# Fitting a minibinder to an archaeal DUF1284 protein

A tyrosine stands on one helix of this target, offering a broad aromatic ring for a binder to lean on. Nearby lie a loop with backbone groups available for hydrogen bonding, a hydrophobic patch and several glutamates. The target is a DUF1284 domain-containing protein from Archaea, possibly a single domain of it, and the binder is a helical miniprotein of 89 residues.

Target sequence: MKAKLRGHHLICLNFFRGEGYSEEFIKNIYSVVAKEEVEIVEGPDEVCARCPYLKDNKCSSGEYTDEKILFQDKEALRLLCFKPGRVVDWELISARLPQLLEKWKVQFCMDCGYRKVCFGQM

Starting binder: QQQRELERMEELMAEIFELMGMDPESAREQAREIVRGVRNPDFAELIEEYVERIRAYRERQRGSFLSNFAAWRLLRRLLRRLRREQQQQ

Predicted starting complex, target first:
């Protein structure tokens, strides 16, 4: 079975801590991570389907517009060297993350509104 | 009976999910699903080994991307092994 994931979820789900989200959302995340393969998609994915910020098939929360999130997706895929439609094993994603992680952190994580969720406190 | 082994595996898996940030009730429910159908009693010891490794990463550098990443990678490897055991039945 494959999980369908957008670009930034390929990176950020590896740091998910569960804080600040509903039980339903958290259960969905662990179901997604338990799958062996990922199909890379554009736009809202299986994680977004259970997200409280998804409205009219667009992800939006105070600081984040759909356009801003789509840019994060494209940058994630560029750094990982993946293209939409490709099916990859989680292990391949894990193998490529260490070399891009500092760039990702500087570009997106230091000012991210979800930093508490990823780090567990701030 | 084998009920005791199943309960031990469930408790150990629930601990892993709690270490990864899941609330206790959700952790137990998810753990029950993950260990369902696992018959080999040696898997309780395997899960316990992973508990210790994941706990070490979560405690060594709290808030570190590298520690969090390492813990998730271990969890996915454990889940892959458990899933393969379920499929052999």
């Amino acid at each position: 079975m494959k999980a369908k994931l957008r670009g930034h979820h390929l990176i950020c789900l590896n740091f998910f801590r569960g804080e600040g989200y509903s039980e339903e959302f958290i259960k969905n995340i662990y179901s997604v991570v338990a799958k062996e393969e990922v199909e890379i998609v554009e736009g809202p994915d299986e994680v977004c389907a259970r997200c409280p910020y998804l409205k009219d098939n667009k992800c939006s929360s105070g600081e984040y517009t759909d356009e801003k999130i789509l840019f994060q997706d494209k940058e994630a895929l560029r750094l990982l060297c993946f293209k939409p439609g490709r099916v990859v094993d989680w292990e391949l994603i894990s193998a490529r993350l260490p070399q891009l992680l500092e760039k990702w952190k500087v570009q997106f994580c230091m000012d991210c509104g979800y930093r508490k969720v990823c780090f567990g406190q701030m | 009976q084998q009920q005791r082994e199943l309960e031990r595996m469930e408790e150990l898996m629930a601990e892993i999910f709690e270490l990864m940030g899941m609330d206790p009730e959700s952790a137990r429910e998810q753990a029950r699903e993950i260990v369902r159908g696992v018959r080999n009693p040696d898997f309780a010891e395997l899960i316990e080994e992973y508990v210790e490794r994941i706990r070490a990463y979560r405690e060594r550098q709290r808030g570190s991307f590298l520690s969090n990443f390492a813990a998730w990678r271990l969890l996915r490897r454990l889940l892959r092994r458990l899933r393969r055991e379920q499929q052999q039945q």

Nothing here is measured at the bench: every structure and outcome is a computer prediction. In each round, a script mutates the working design, meaning the best one so far, and the variant is compared with it.

## W72N

What happens when Trp72, on the binder's fourth helix, becomes asparagine? Computed binding goes up, and W72N enters the working design.

The tryptophan lies against the target's Asn14, Phe16, Tyr30 and Val33 and hydrogen-bonds to the Phe16 backbone. Asparagine keeps that bond while touching Asn14 and Phe15. Meanwhile, binder Met20 leaves target Tyr30 and forms a backbone hydrogen bond with target Gly18. A smaller side chain may let the binder settle closer to this loop.

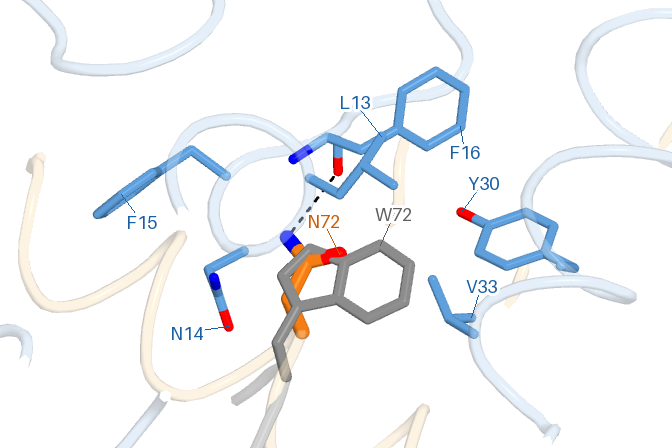
W72N near target Asn14, Phe15, Phe16 and Tyr30, with the old side chain in gray, the new one in orange and target residues in blue. In every panel, a dashed line is a polar contact in that particular model; some don't hold up in repeat predictions, and the text doesn't count them.

## M22V + F65M

How does the binder fare with valine in its first loop and methionine on its fourth helix? It is more likely to bind, by the model, and both mutations are kept.

Val22 rests on target Ile26, as the methionine did. Met65 inherits the phenylalanine's patch of target Phe15, Leu101, Lys105 and Phe119. A flexible chain may fit that patch more comfortably, but the gain cannot be assigned to either mutation alone.

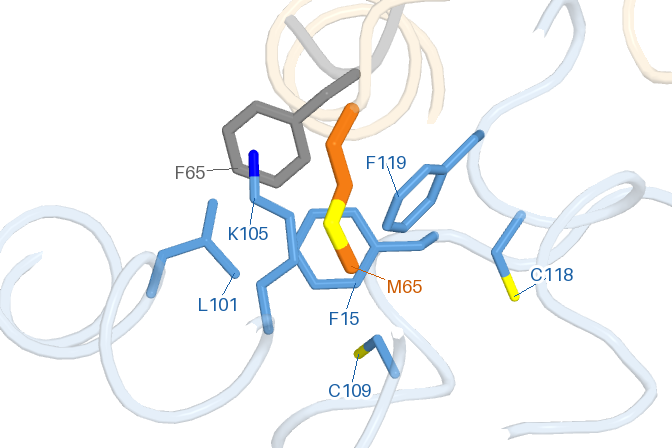
F65M among target Phe15, Leu101, Lys105 and Phe119.

## M20S

What does serine do at the end of the binder's first helix? Computed binding falls sharply, so Met20 stays.

The model can no longer place the binder reliably. Met20 bonds to target Gly18 through its backbone, which serine could also do, so that contact does not explain the loss. The long side chain may help hold the helix end in position.

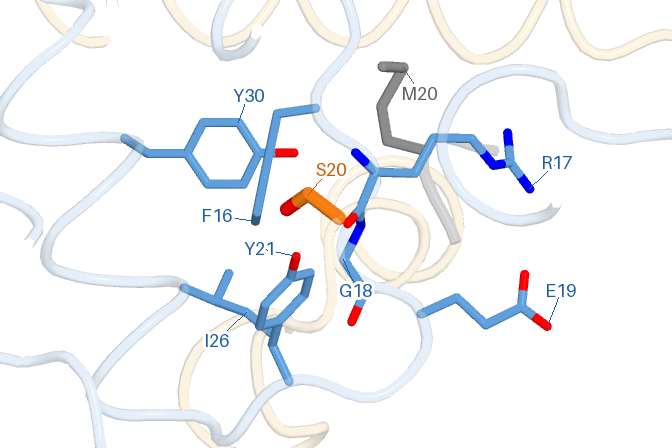
M20S, overlaid on the earlier pose, near target Arg17, Gly18 and Tyr30.

## S64A + R73M

Does it matter if binder Ser64 and Arg73 become nonpolar? By the model, the chance of binding hardly moves, and neither mutation is kept.

Loop position 64 only brushes target Phe119, whether serine or alanine. Met73, on the fourth helix, gives up the arginine's salt bridge to target Glu91 and grazes Ser94. That bridge seems dispensable, perhaps because binder Arg77 also pairs with Glu91.

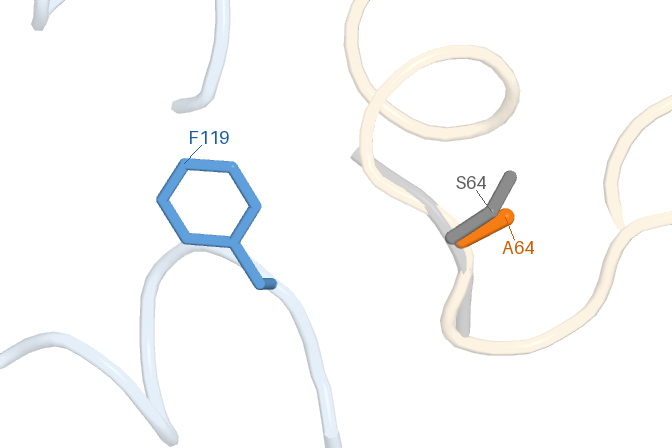
S64A beside target Phe119.

## N72Q + L75I

What comes of two conservative swaps on the fourth helix? The binder is far less likely to bind, by the model, and both are dropped.

In the working design, Asn72 hydrogen-bonds to the backbone of target Asn14 and Phe16, while Leu75 leans on target Tyr30. The variant has no dependable pose. Glutamine's extra carbon could push the amide out of register, or isoleucine's branching could spoil the fit against the ring.

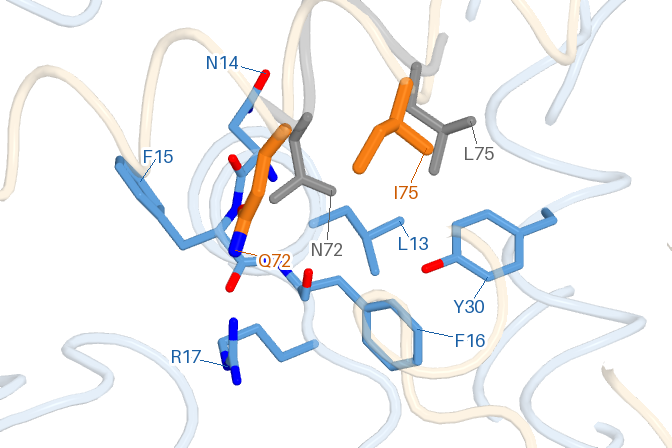
N72Q + L75I, overlaid on the earlier pose, with target Asn14, Phe16 and Tyr30.

## R77K

Can lysine stand in for Arg77 on the fourth helix? Computed binding stays about level, and the working design retains arginine.

The salt bridge to target Glu91 fades to a glancing contact, even though the positive charge remains. As at position 73, a single bridge to this glutamate appears to contribute little.

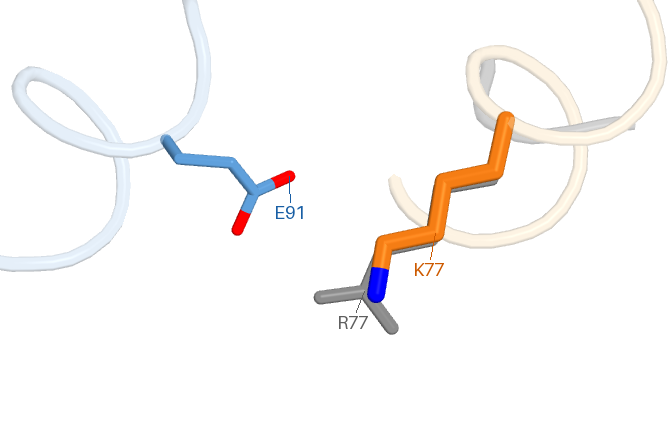
R77K beside target Glu91.

## Q30H + G63S

What about histidine on the second helix and serine in the loop before the fourth? Computed binding goes down steeply, and the pair is discarded.

Binder His30 still touches target Ile26 and Lys27 but lacks the glutamine's hydrogen bond to the Glu23 backbone. Ser63, like the glycine, only skims the target's tail. The lost bond could matter, as could glycine's backbone freedom, but the contacts leave so large a drop unexplained.

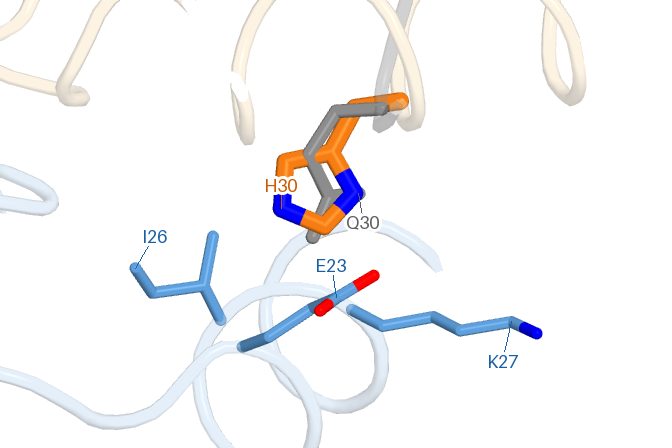
Q30H with target Glu23, Ile26 and Lys27.

## G21D + N72H

How do aspartate in the first loop and histidine at position 72 perform? The model rates binding much less likely, so neither is adopted.

No convincing complex emerges. Binder Gly21 normally makes a backbone hydrogen bond with target Glu19, and aspartate would bring a like charge close by. Histidine's ring may also be unable to reproduce Asn72's bonds to the target backbone.

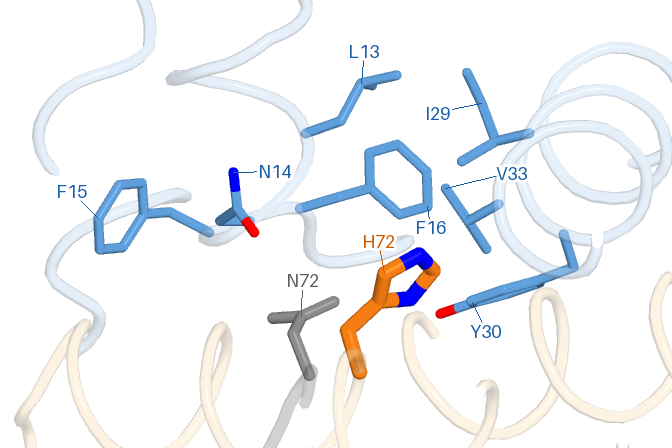
N72H, overlaid on the earlier pose, near target Asn14, Phe15 and Phe16.

## L19I + M20I

What if the first helix ends in two isoleucines? Computed binding drops a long way, and the working design is unchanged.

Binder Leu19 and Met20 normally use their backbones to bond with target Arg17 and Gly18. With the isoleucines, the binder's placement becomes uncertain. Side chains that branch next to the backbone suit helices less well and might distort this stretch.

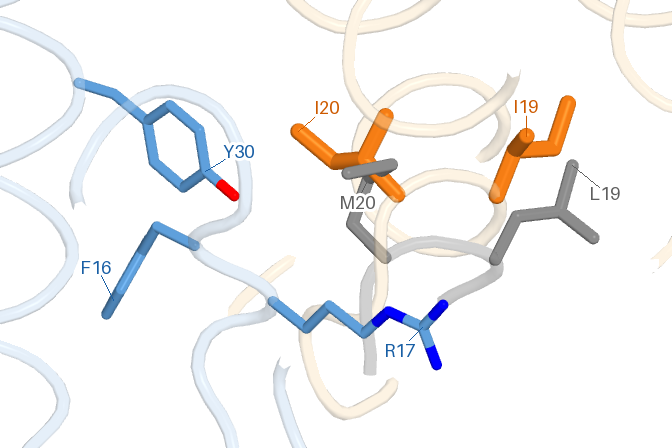
L19I + M20I near target Phe16, Arg17 and Tyr30.

## G21N + N72I

What follows from asparagine at binder position 21 and isoleucine at 72? Binding becomes far less likely, by the model, and both are set aside.

The predicted pose is again unreliable. Isoleucine has no polar group to offer the backbone of target Asn14 and Phe16. Asparagine at 21 is uncharged, so repulsion from target Glu19 cannot account for both losses there. The turn may need glycine, though neither position is isolated here.

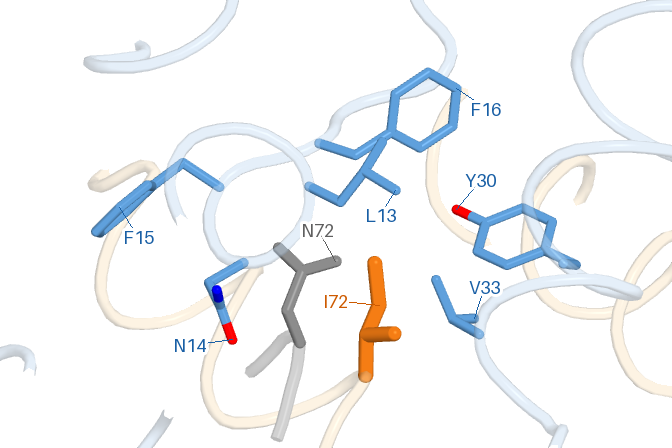
N72I, overlaid on the earlier pose, near target Asn14, Phe16 and Tyr30.

## L79V

What is the effect of shortening Leu79 on the fourth helix? Computed binding goes down heavily, and leucine remains.

Leucine sits against target Tyr30, whereas valine scarcely reaches Tyr30 or Ala34. Since this mutation comes alone, it suggests that hydrophobic reach toward the ring matters, although valine's weaker preference for helices may contribute.

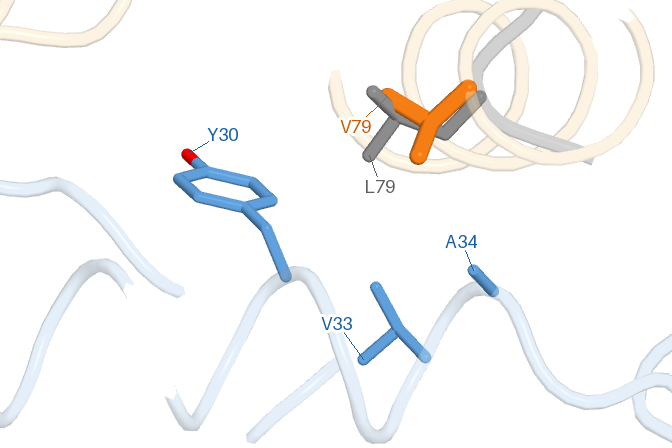
L79V facing target Tyr30, Val33 and Ala34.

## I34Q

How does glutamine do in place of Ile34 on the second helix? The binder is more likely to bind, by the model, and I34Q is carried forward.

Isoleucine has no consistent contact with the target, and glutamine only grazes Tyr30. Binder Arg73 gains contact with target Ser94, while binder Gln30 loses target Ile26 and its bond to the Glu23 backbone, so that bond is evidently not essential. These shifts offer no clear explanation for the gain.

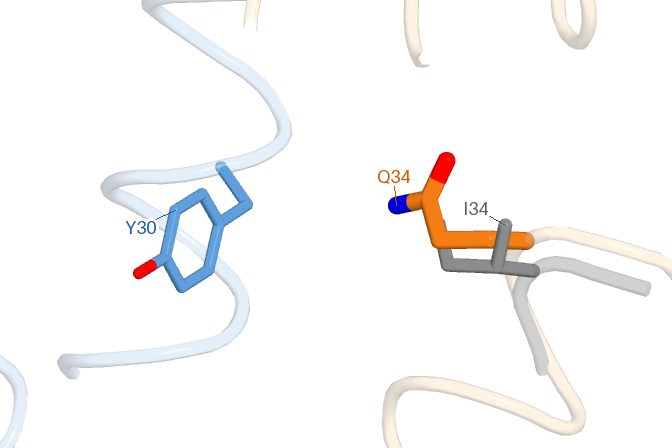
I34Q near target Tyr30.

## L19F

Does an aromatic ring at binder position 19 make a difference? Computed binding is essentially unchanged, and Leu19 is retained.

Phenylalanine preserves the backbone hydrogen bond to target Arg17. The contact here runs through the main chain, which probably leaves room for a larger side chain.

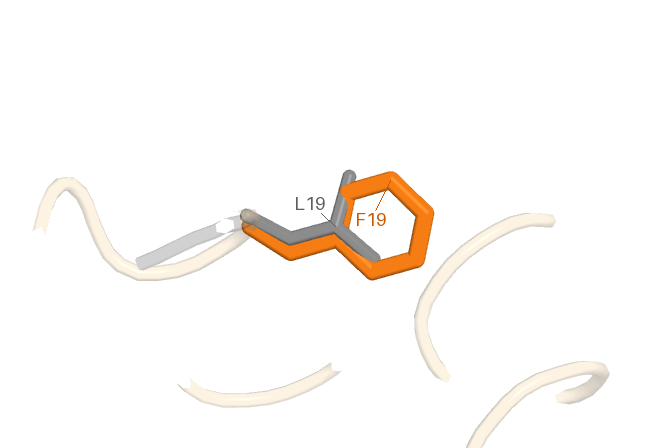
L19F, with no target residue close enough to be drawn.

## M20Q + E29L

What happens with glutamine on the first helix and leucine on the second? Computed binding goes down, so neither is taken up.

Binder Leu29 stays against target Glu23 and removes a like-charge pairing, which should help. However, Gln20 bonds to the backbone of target Phe16 in place of Gly18, and binder Leu19 loses its bond to target Arg17. Disturbing these loop contacts may outweigh any electrostatic relief.

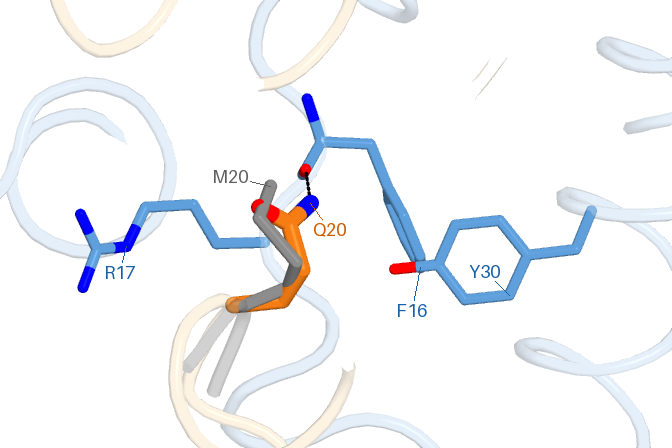
M20Q near target Phe16, Arg17 and Tyr30.

## M65Y + R73Q

How do tyrosine and glutamine fare at these fourth-helix positions? The variant is about as likely to bind, by the model, and the working design stands.

Tyr65 covers the same target residues as methionine: Phe15, Leu101, Lys105 and Phe119. Gln73 trades the salt bridge with target Glu91 for a hydrogen bond to Ser94. Both positions appear to accept some variety.

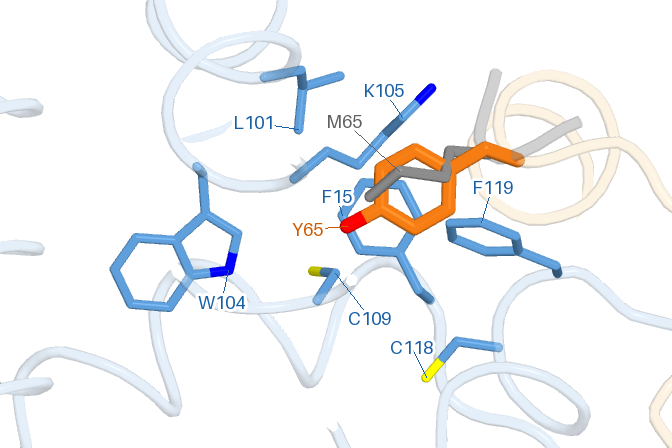
M65Y among target Phe15, Leu101, Lys105 and Phe119.

## F17L

Can leucine replace Phe17 on the first helix? The model makes binding less likely, and phenylalanine stays.

Both side chains touch target Tyr30, but leucine offers less surface and no aromatic ring, which may explain the decline. Binder Ser26 and Arg73 also lose their packing against target Glu23 and Ser94, respectively.

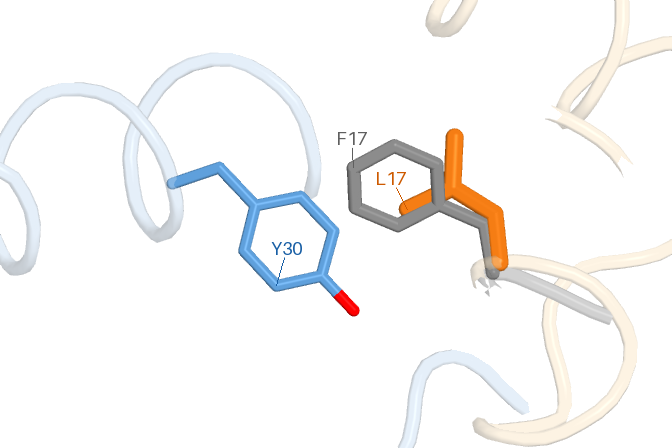
F17L against target Tyr30.

## S26E + M65I

What do glutamate on the second helix and isoleucine on the fourth bring? Computed binding plunges, and both are left out.

The binder docks differently. Ile65 leaves the patch around target Phe15 for Phe16, Arg17 and Tyr30, and binder Asn72 loses its bond to the target's Asn14 backbone. Binder Glu26 loses the serine's contact with target Glu23. Charge repulsion there, or a poor fit for branched isoleucine, could drive the shift.

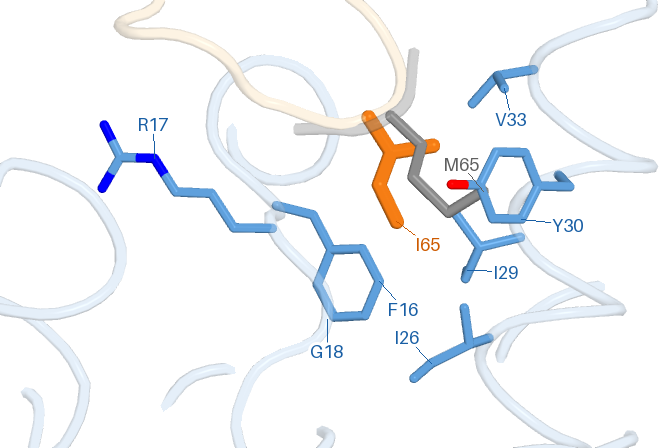
M65I near target Phe16, Arg17 and Tyr30, with the old binder overlaid on the new pose.

## The resulting design

The best design combines W72N + M22V + F65M + I34Q. By the model, it is far more likely to bind than the starting binder, and its interface is predicted with confidence.

Final binder: QQQRELERMEELMAEIFELMGVDPESAREQAREQVRGVRNPDFAELIEEYVERIRAYRERQRGSMLSNFAANRLLRRLLRRLRREQQQQ

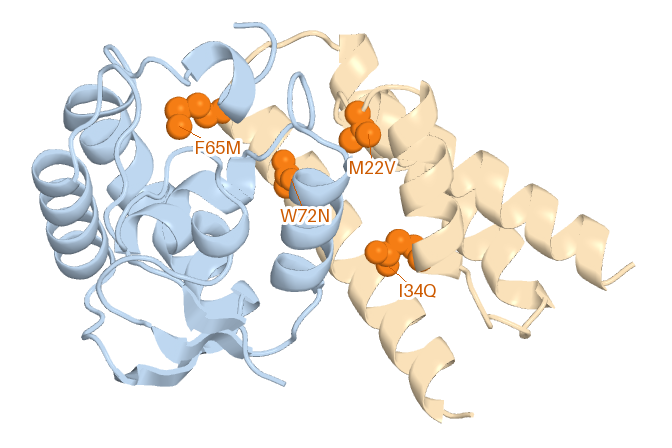
The final complex, with the target in pale blue, the binder in pale orange and side chains that differ from the start as orange spheres.

## What this target wants

The predictions favor hydrophobic cover for target Tyr30, supplied by binder Phe17, Leu75 and Leu79. Smaller residues at 17 and 79 each lower computed binding.

Along the target's stretch from Asn14 to Glu19, they favor hydrogen bonds involving the backbone. Asparagine suits binder position 72 better than tryptophan, and its other replacements all fare badly, though always alongside a second mutation. Binder Leu19, Met20 and Gly21 provide main-chain bonds, with methionine and glycine best left in place.

The patch around target Phe15 accommodates methionine or an aromatic residue at binder position 65, with Phe69 alongside. Binder Asn68 and Arg76 add hydrogen bonds, but their importance is untested. The salt bridges from positions 73 and 77 to target Glu91 each look expendable.

The predictions argue against shrinking the side chains around Tyr30 or disturbing the first helix's end. More tentatively, they discourage isoleucine or valine on the fourth helix's binding face and extra negative charge near target Glu19 and Glu23.